This site on a sulfurtransferase from Pezizomycotina mixes nonpolar side chains with acidic and basic ones and with exposed backbone. A binder has to cover the greasy parts while compensating any polar groups it cuts off from water. All structures and binding effects below are computed predictions and may be mistaken.

Target sequence: MAALRRSLLLLSAPRANPQPVVRRFIAGLRFNSNGNGGLKRYSFEDIKALSSNPSPTRYLIDVREPHEFTAGYIPGAINLPIASSPDALLLPEEEFEERYGISKPDKAKSEVVFYCKAGIRSHSAAELARQAGYEKVAEYPGSWNEWVERSKQ

Starting design, a 71-residue minibinder: MRRLRRRFRDEAERMIEKFIEALEYLRNGPPDPEARRRFLRQLKKFFKKLDKLDNDFPGRDDDDDDDDERN

The two are predicted to dock like this:
């Protein structure tokens, strides 16, 4: 466990250019009002409801890898694999549509809801989306593990 | 356990902030395709490590009582 934590800490930020200006602002310093300072967290019951009541402006995004998605997913989810394609929502609209065959979620109008297996990948994917300009970002922390367990009535 | 999951989340969040700062720098400067490729490669490596953590952390949510049998 400590080794995995050290690996995460040692994953250096990109050193693309020597830009000393750090816009390390606000995201981590926001008040924890409403829980996440801009990241909404959905419960299992919330996800069950929205999975049963699709909306053209809400995207349930499974960020697991394709072999995981193929083995089972929350009904209504689309698969944007974060480990193999972490730049999906950073692409221009035309490039996204060419690669994925669907319209790119609109940054202002769409809610994007992220889940993965245990909530770790999807939390970072949601933060990446928020920082990339998506205004309505949420996560389902219970993710696939909780969905499988609780959907089995 | 709960403190450990929160610390992972906070540290991953700080890493994402650094990636966004680098992305903004790349967008605001002259085109630099090599720097963009390095950025994307590092971002992919970051999420591949999170992939492993996610698979090694079998559903222990901070809001779950990992004792659980308090029913």
């Amino acid at each position: 466990m400590a080794a995995l934590r050290r690996s995460l800490l040692l994953l250096s930020a990109p050193r693309a250019n020597p830009q000393p200006v750090v816009r390390r602002f606000i995201a981590g310093l926001r008040f924890n009002s409403n829980g996440n300072g801009g990241l909404k967290r959905y419960s299992f019951e919330d996800i069950k409801a929205l999975s049963s009541n699709p909306s053209p402006t809400r995207y349930l995004i499974d960020v697991r890898e394709p072999h995981e998605f193929t083995a089972g997913y929350i009904p209504g989810a689309i698969n944007l694999p974060i480990a193999s394609s972490p730049d999906a929502l950073l692409l221009p609209e035309e490039e996204f549509e060419e690669r994925y065959g669907i319209s790119k979620p609109d940054k202002a109008k769409s809610e994007v809801v992220f889940y993965c297996k245990a909530g770790i990948r999807s939390h970072s994917a949601a933060e990446l989306a928020r920082q990339a300009g998506y205004e309505k970002v949420a996560e389902y922390p219970g993710s696939w593990n909780e969905w499988v367990e609780r959907s089995k009535q | 356990m709960r403190r450990l999951r929160r610390r992972f989340r906070d540290e991953a969040e700080r890493m994402i902030e650094k990636f966004i700062e680098a992305l903004e720098y790349l967008r605001n400067g002259p085109p630099d395709p090599e720097a963009r490729r390095r950025f994307l490669r590092q971002l992919k490596k970051f999420f591949k490590k999170l992939d492993k953590l996610d698979n090694d952390f079998p559903g222990r949510d901070d809001d779950d009582d990992d004792d659980d049998e308090r029913n």

The binder's first helix lay against target H123, E127 and L128, and its second against target P86, I120 and R121. Substitutions always refer to the binder. Each mutant was built on and compared with the reference, the best design up to then.

## Mutant 1: F19M/F46H

F19M/F46H weakened predicted binding. M19 lost the phenylalanine's contact with target P14, while H46 hydrogen-bonded to target S124, which F46 had only grazed. The binder shifted, and the new bond apparently could not make up for lost packing.

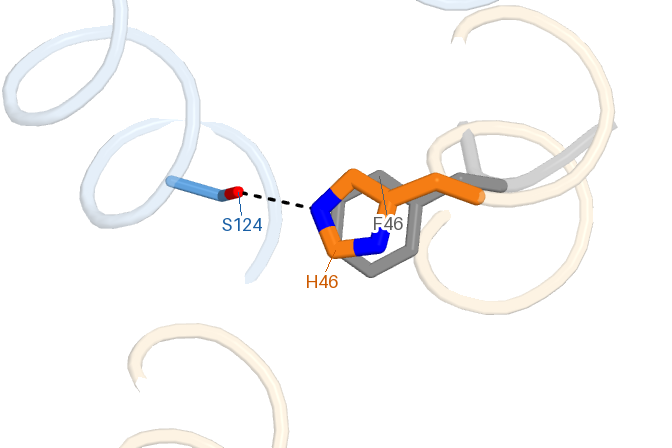
F46H by target S124, with the old side chain gray (overlaid on the new pose), the new one orange and the target blue. Each close-up shows one of several predicted models, with close polar atoms joined by dashes; the text goes by what most predictions agree on, which may be fewer bonds.

## Mutant 2: I20L/F39L

With I20L/F39L, predicted affinity was essentially unchanged. Leucine kept I20's contacts with target L128 and Q131 and reached target L90, which binder L23 released. Position 39 had no lasting contact either way. The starting design remained the reference.

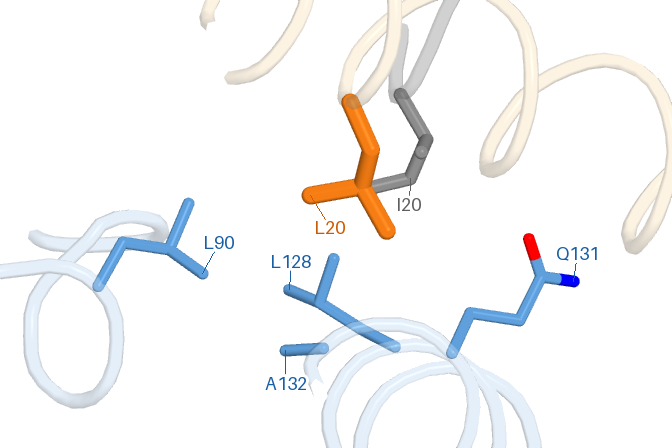
I20L among target L90, L128, Q131 and A132.

## Mutant 3: F46L/K49R

Predicted affinity fell with F46L/K49R. F46 had brushed target L11 and S124, and K49 had rested against target L11. Neither replacement held on to the target, suggesting that these peripheral contacts were useful.

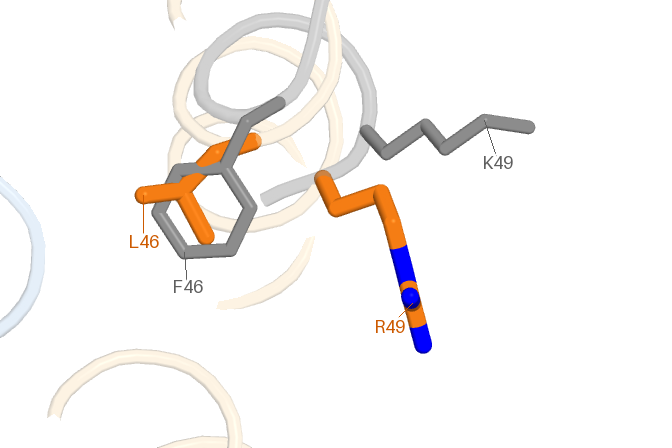
F46L and K49R, with the old binder overlaid and no target residue near enough to draw.

## Mutant 4: L50V/E69L

L50V/E69L strengthened predicted binding and became the reference. L50 had only skimmed target I120, R121 and S124, whereas the shorter valine settled against I120 and R121 as the binder moved. Loop position 69 made no stable contact before or after, so a better fit at 50 is the likelier cause, though it was not tested alone.

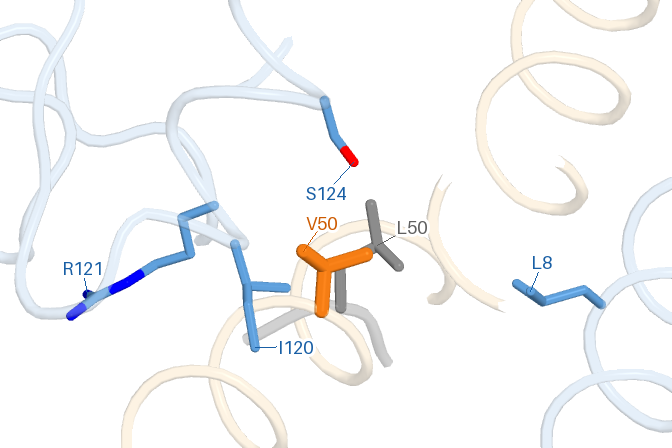
L50V near target L8, I120, R121 and S124.

## Mutant 5: I20H/L23I

Predicted binding was weaker with I20H/L23I. I20 had lain against target L128, Q131 and A132, and histidine traded that packing for a hydrogen bond to Q131. Position 23 moved from target L90 to Q131. Both substitutions gave up nonpolar partners, a plausible cost.

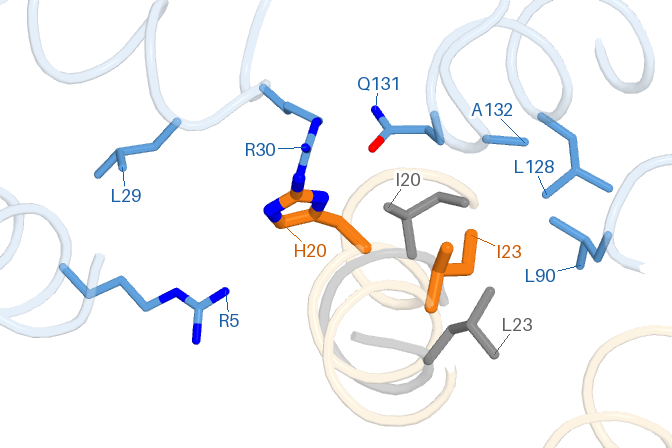
I20H and L23I with target residues including L90, L128, Q131 and A132.

## Mutant 6: A22V/F57K

A22V/F57K lowered predicted affinity. V22 gained a contact with target L11, but K57 lost the ring's hold on target I120. A charged, flexible lysine is a poor cover for isoleucine, which may explain the drop.

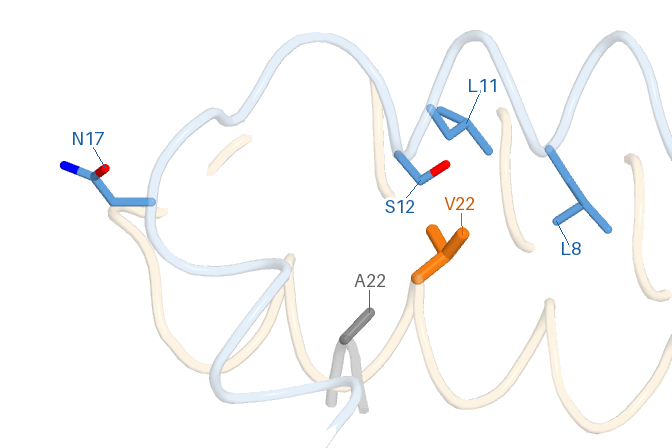
A22V near target L8, L11, S12 and N17.

## Mutant 7: E13D/P58S

Predicted affinity rose with E13D/P58S, making it the new reference. Like the glutamate, D13 hydrogen-bonded to target H123 and sat near the like-charged E127. S58 touched target K117, whereas proline had no regular partner. That contact, a freer loop or the shorter acid could each have helped.

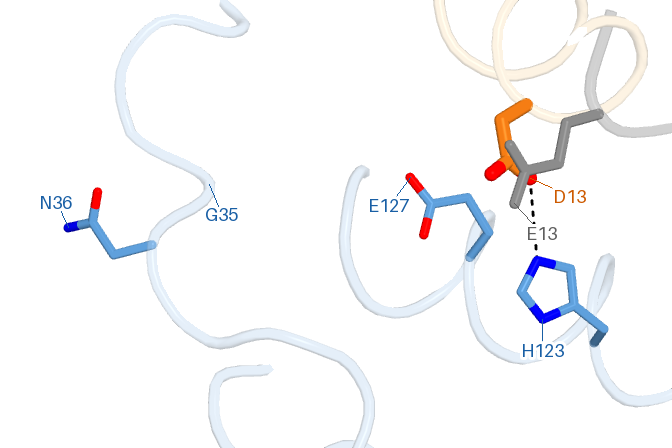
E13D near target G35, N36, H123 and E127.

## Mutant 8: F47L/D51T

F47L/D51T made predicted binding far weaker. F47 had spanned target I82, P86, S124, A125 and L128. Leucine kept I82 and P86 and added A83, but fell short of the helix bearing the others. T51 still touched target R121 but lost the aspartate's salt bridge to it, along with contact with target A83.

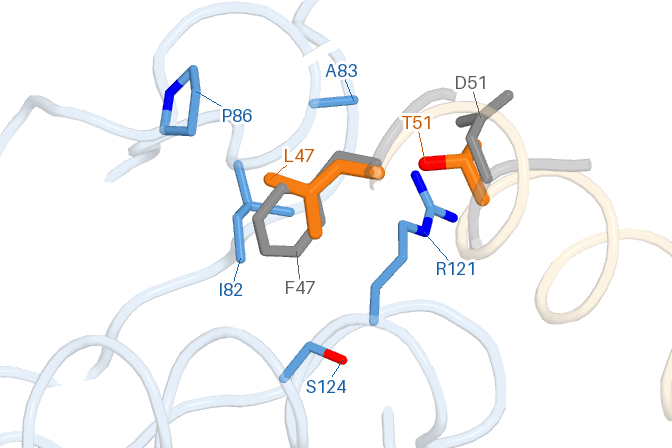
F47L and D51T near target I82, A83, P86, R121 and S124, with the old binder overlaid.

## Mutant 9: I20L/D51T

For I20L/D51T, predicted affinity fell. L20 retained target L128, Q131 and A132, while T51 again gave up the salt bridge to target R121. The binder also shifted, and its F8 left target I120. The milder decline suggests that F47L accounted for much of mutant 8's loss.

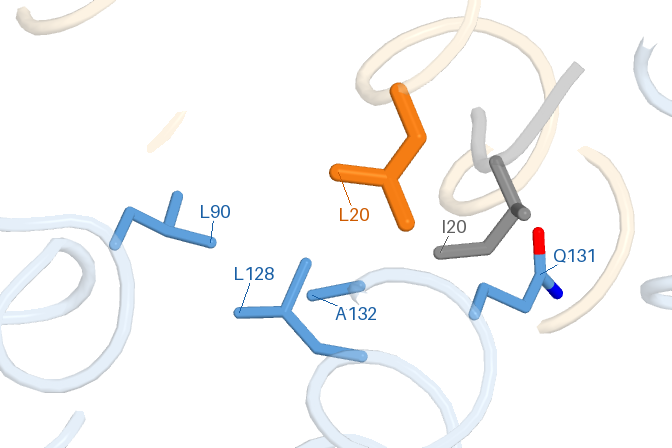
I20L beside target L90, L128, Q131 and A132.

## Mutant 10: R9T/F57M

Predicted binding held steady with R9T/F57M, so the reference stood. T9 stayed against target H123 and removed a positive charge near target R41, without evident benefit. M57 covered target I120 as phenylalanine had, suggesting that a ring is not required there.

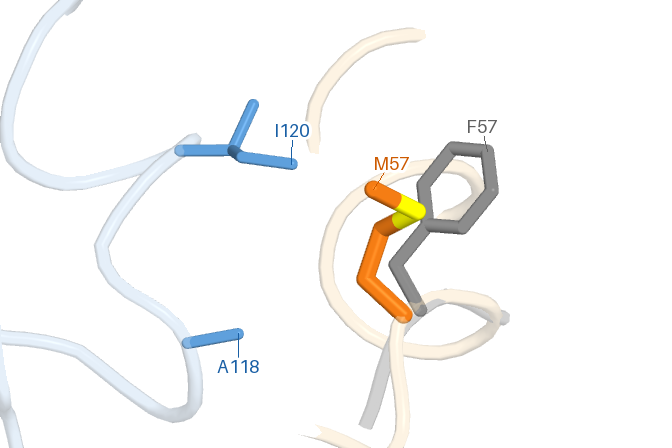
F57M near target A118 and I120, with the old binder overlaid.

## Mutant 11: A22I/D51T

A22I/D51T left predicted affinity about level and was not kept. Position 22 had no persistent contact in either form. The salt bridge to target R121 vanished again, but this time the pose held and binder F39 picked up target L90. D51 also lay near target E65 and E68, so repulsion may offset part of its attraction, leaving its value dependent on context.

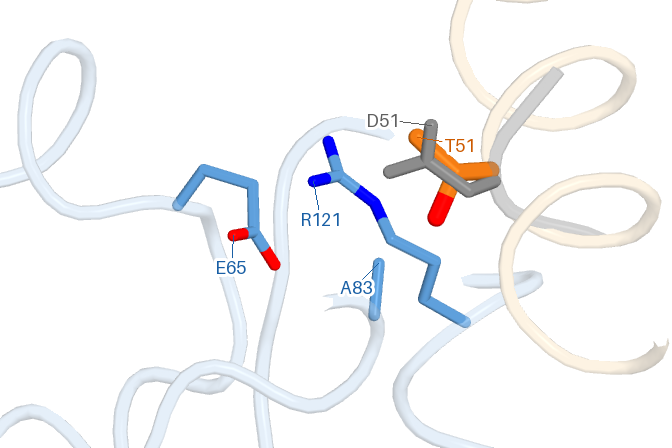
D51T near target E65, A83 and R121.

## Mutant 12: M1Y/V50D

Predicted binding weakened with M1Y/V50D. Y1 lost only a glancing contact with target M1. D50 stayed against target I120 and R121 and hydrogen-bonded to target S124, but stripping water from a carboxylate beside isoleucine probably cost more than that bond returned.

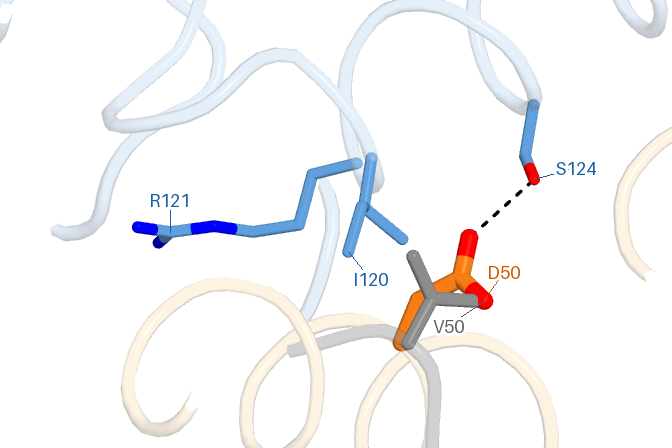
V50D against target I120, R121 and S124.

## Mutant 13: E17L/E24V

E17L/E24V made no appreciable difference to predicted affinity. L17 leaned on target Q131, which glutamate had scarcely reached, and V24 found target F25. The contacts do not explain why this extra packing brought no gain, and the reference stayed.

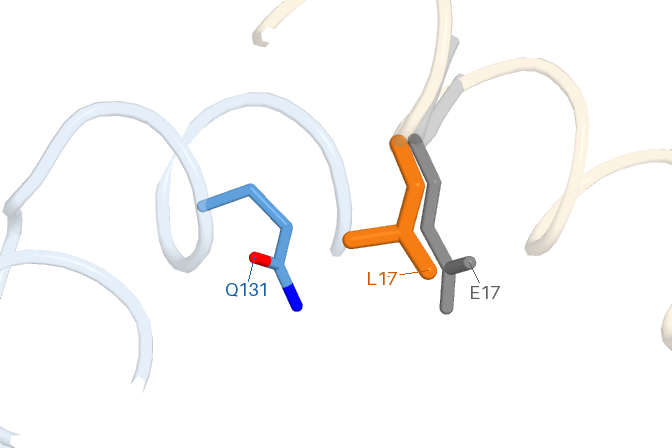
E17L beside target Q131, with the old binder overlaid.

## Mutant 14: L40Y/F57L

With L40Y/F57L, predicted binding was much the same, and neither substitution was kept. Y40 held target D87 but lost P86, while L57 kept target I120 and added target L4. Leucine thus seemed another adequate cover for I120.

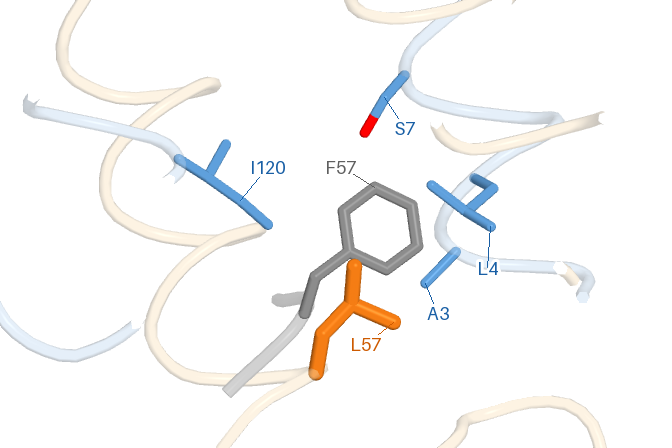
F57L near target A3, L4, S7 and I120.

## Mutant 15: F57Y/S58P

Predicted affinity hardly moved with F57Y/S58P, leaving the reference in place. Y57 lay against target I120 and also A118. Restoring proline removed the contact with target K117, so either that contact mattered little or tyrosine compensated.

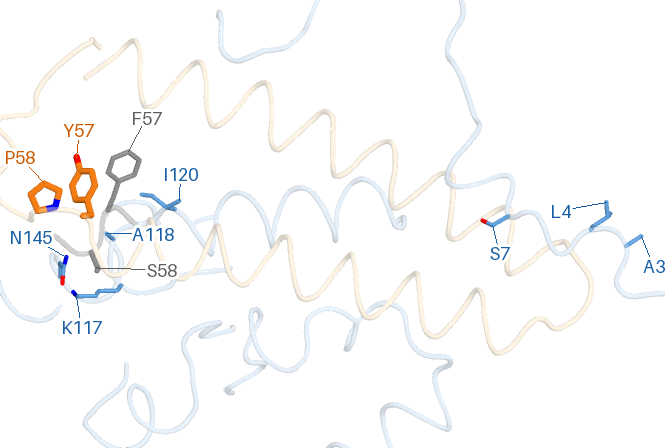
F57Y and S58P with target residues including K117, A118 and I120.

## Mutant 16: I16L/F47Y

I16L/F47Y sharply lowered predicted affinity. L16 kept target E127 and L128 but lost S124 and Q131. Y47 hydrogen-bonded to the backbone of target S124 and lost A125, while binder I20 slipped off target L128 and A132. The added hydroxyl may have disturbed a close fit, though I16L could share the blame.

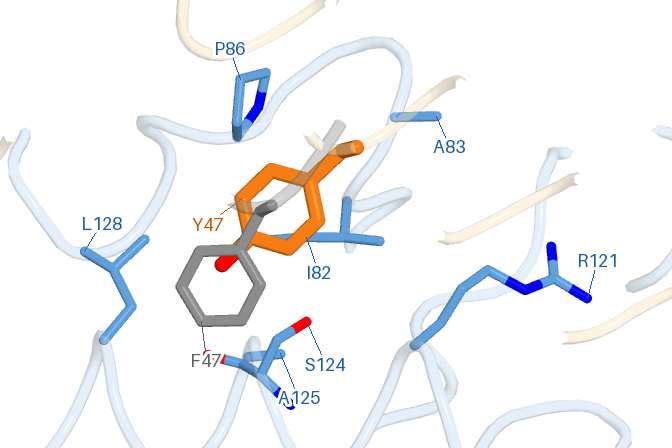
F47Y among target residues including I82, P86, S124, A125 and L128.

## The resulting design

Mutant 7 was the best overall, carrying E13D/L50V/P58S/E69L. Its predicted binding was far stronger than the starting design's, and its interface was modelled with confidence.

Final sequence: MRRLRRRFRDEADRMIEKFIEALEYLRNGPPDPEARRRFLRQLKKFFKKVDKLDNDFSGRDDDDDDDDLRN

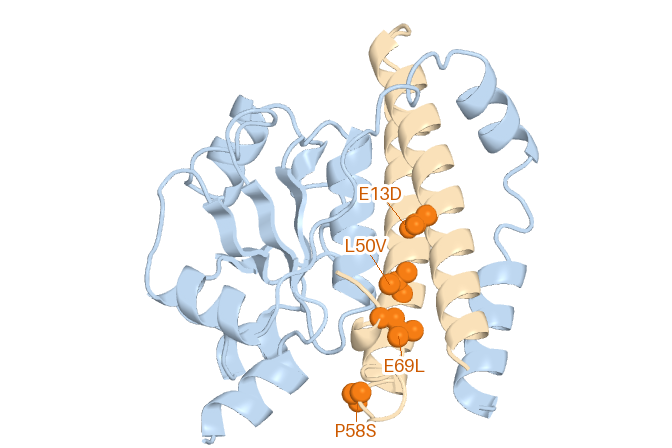
The final complex, with the target pale blue, the binder pale orange and side chains that differ from the start as orange spheres.

## What the target wants

The predictions favor a nonpolar core: binder F47 between target I82, P86 and L128, I16 and I20 along target L128 and Q131, and a compact valine at 50 against target I120 and R121. Position 57 suited any of phenylalanine, methionine, leucine or tyrosine over target I120.

Around that core, binder D54 formed a salt bridge with target R121 and hydrogen-bonded to the backbone of target K117 through I120, although it was never varied. D13 hydrogen-bonded to target H123, and D51's salt bridge was sometimes dispensable.

Since substitutions came in pairs, individual effects remain inferences. The predictions argue most against replacing F47, and also against charge at 50 or 57 and against trading nonpolar packing for a hydrogen bond.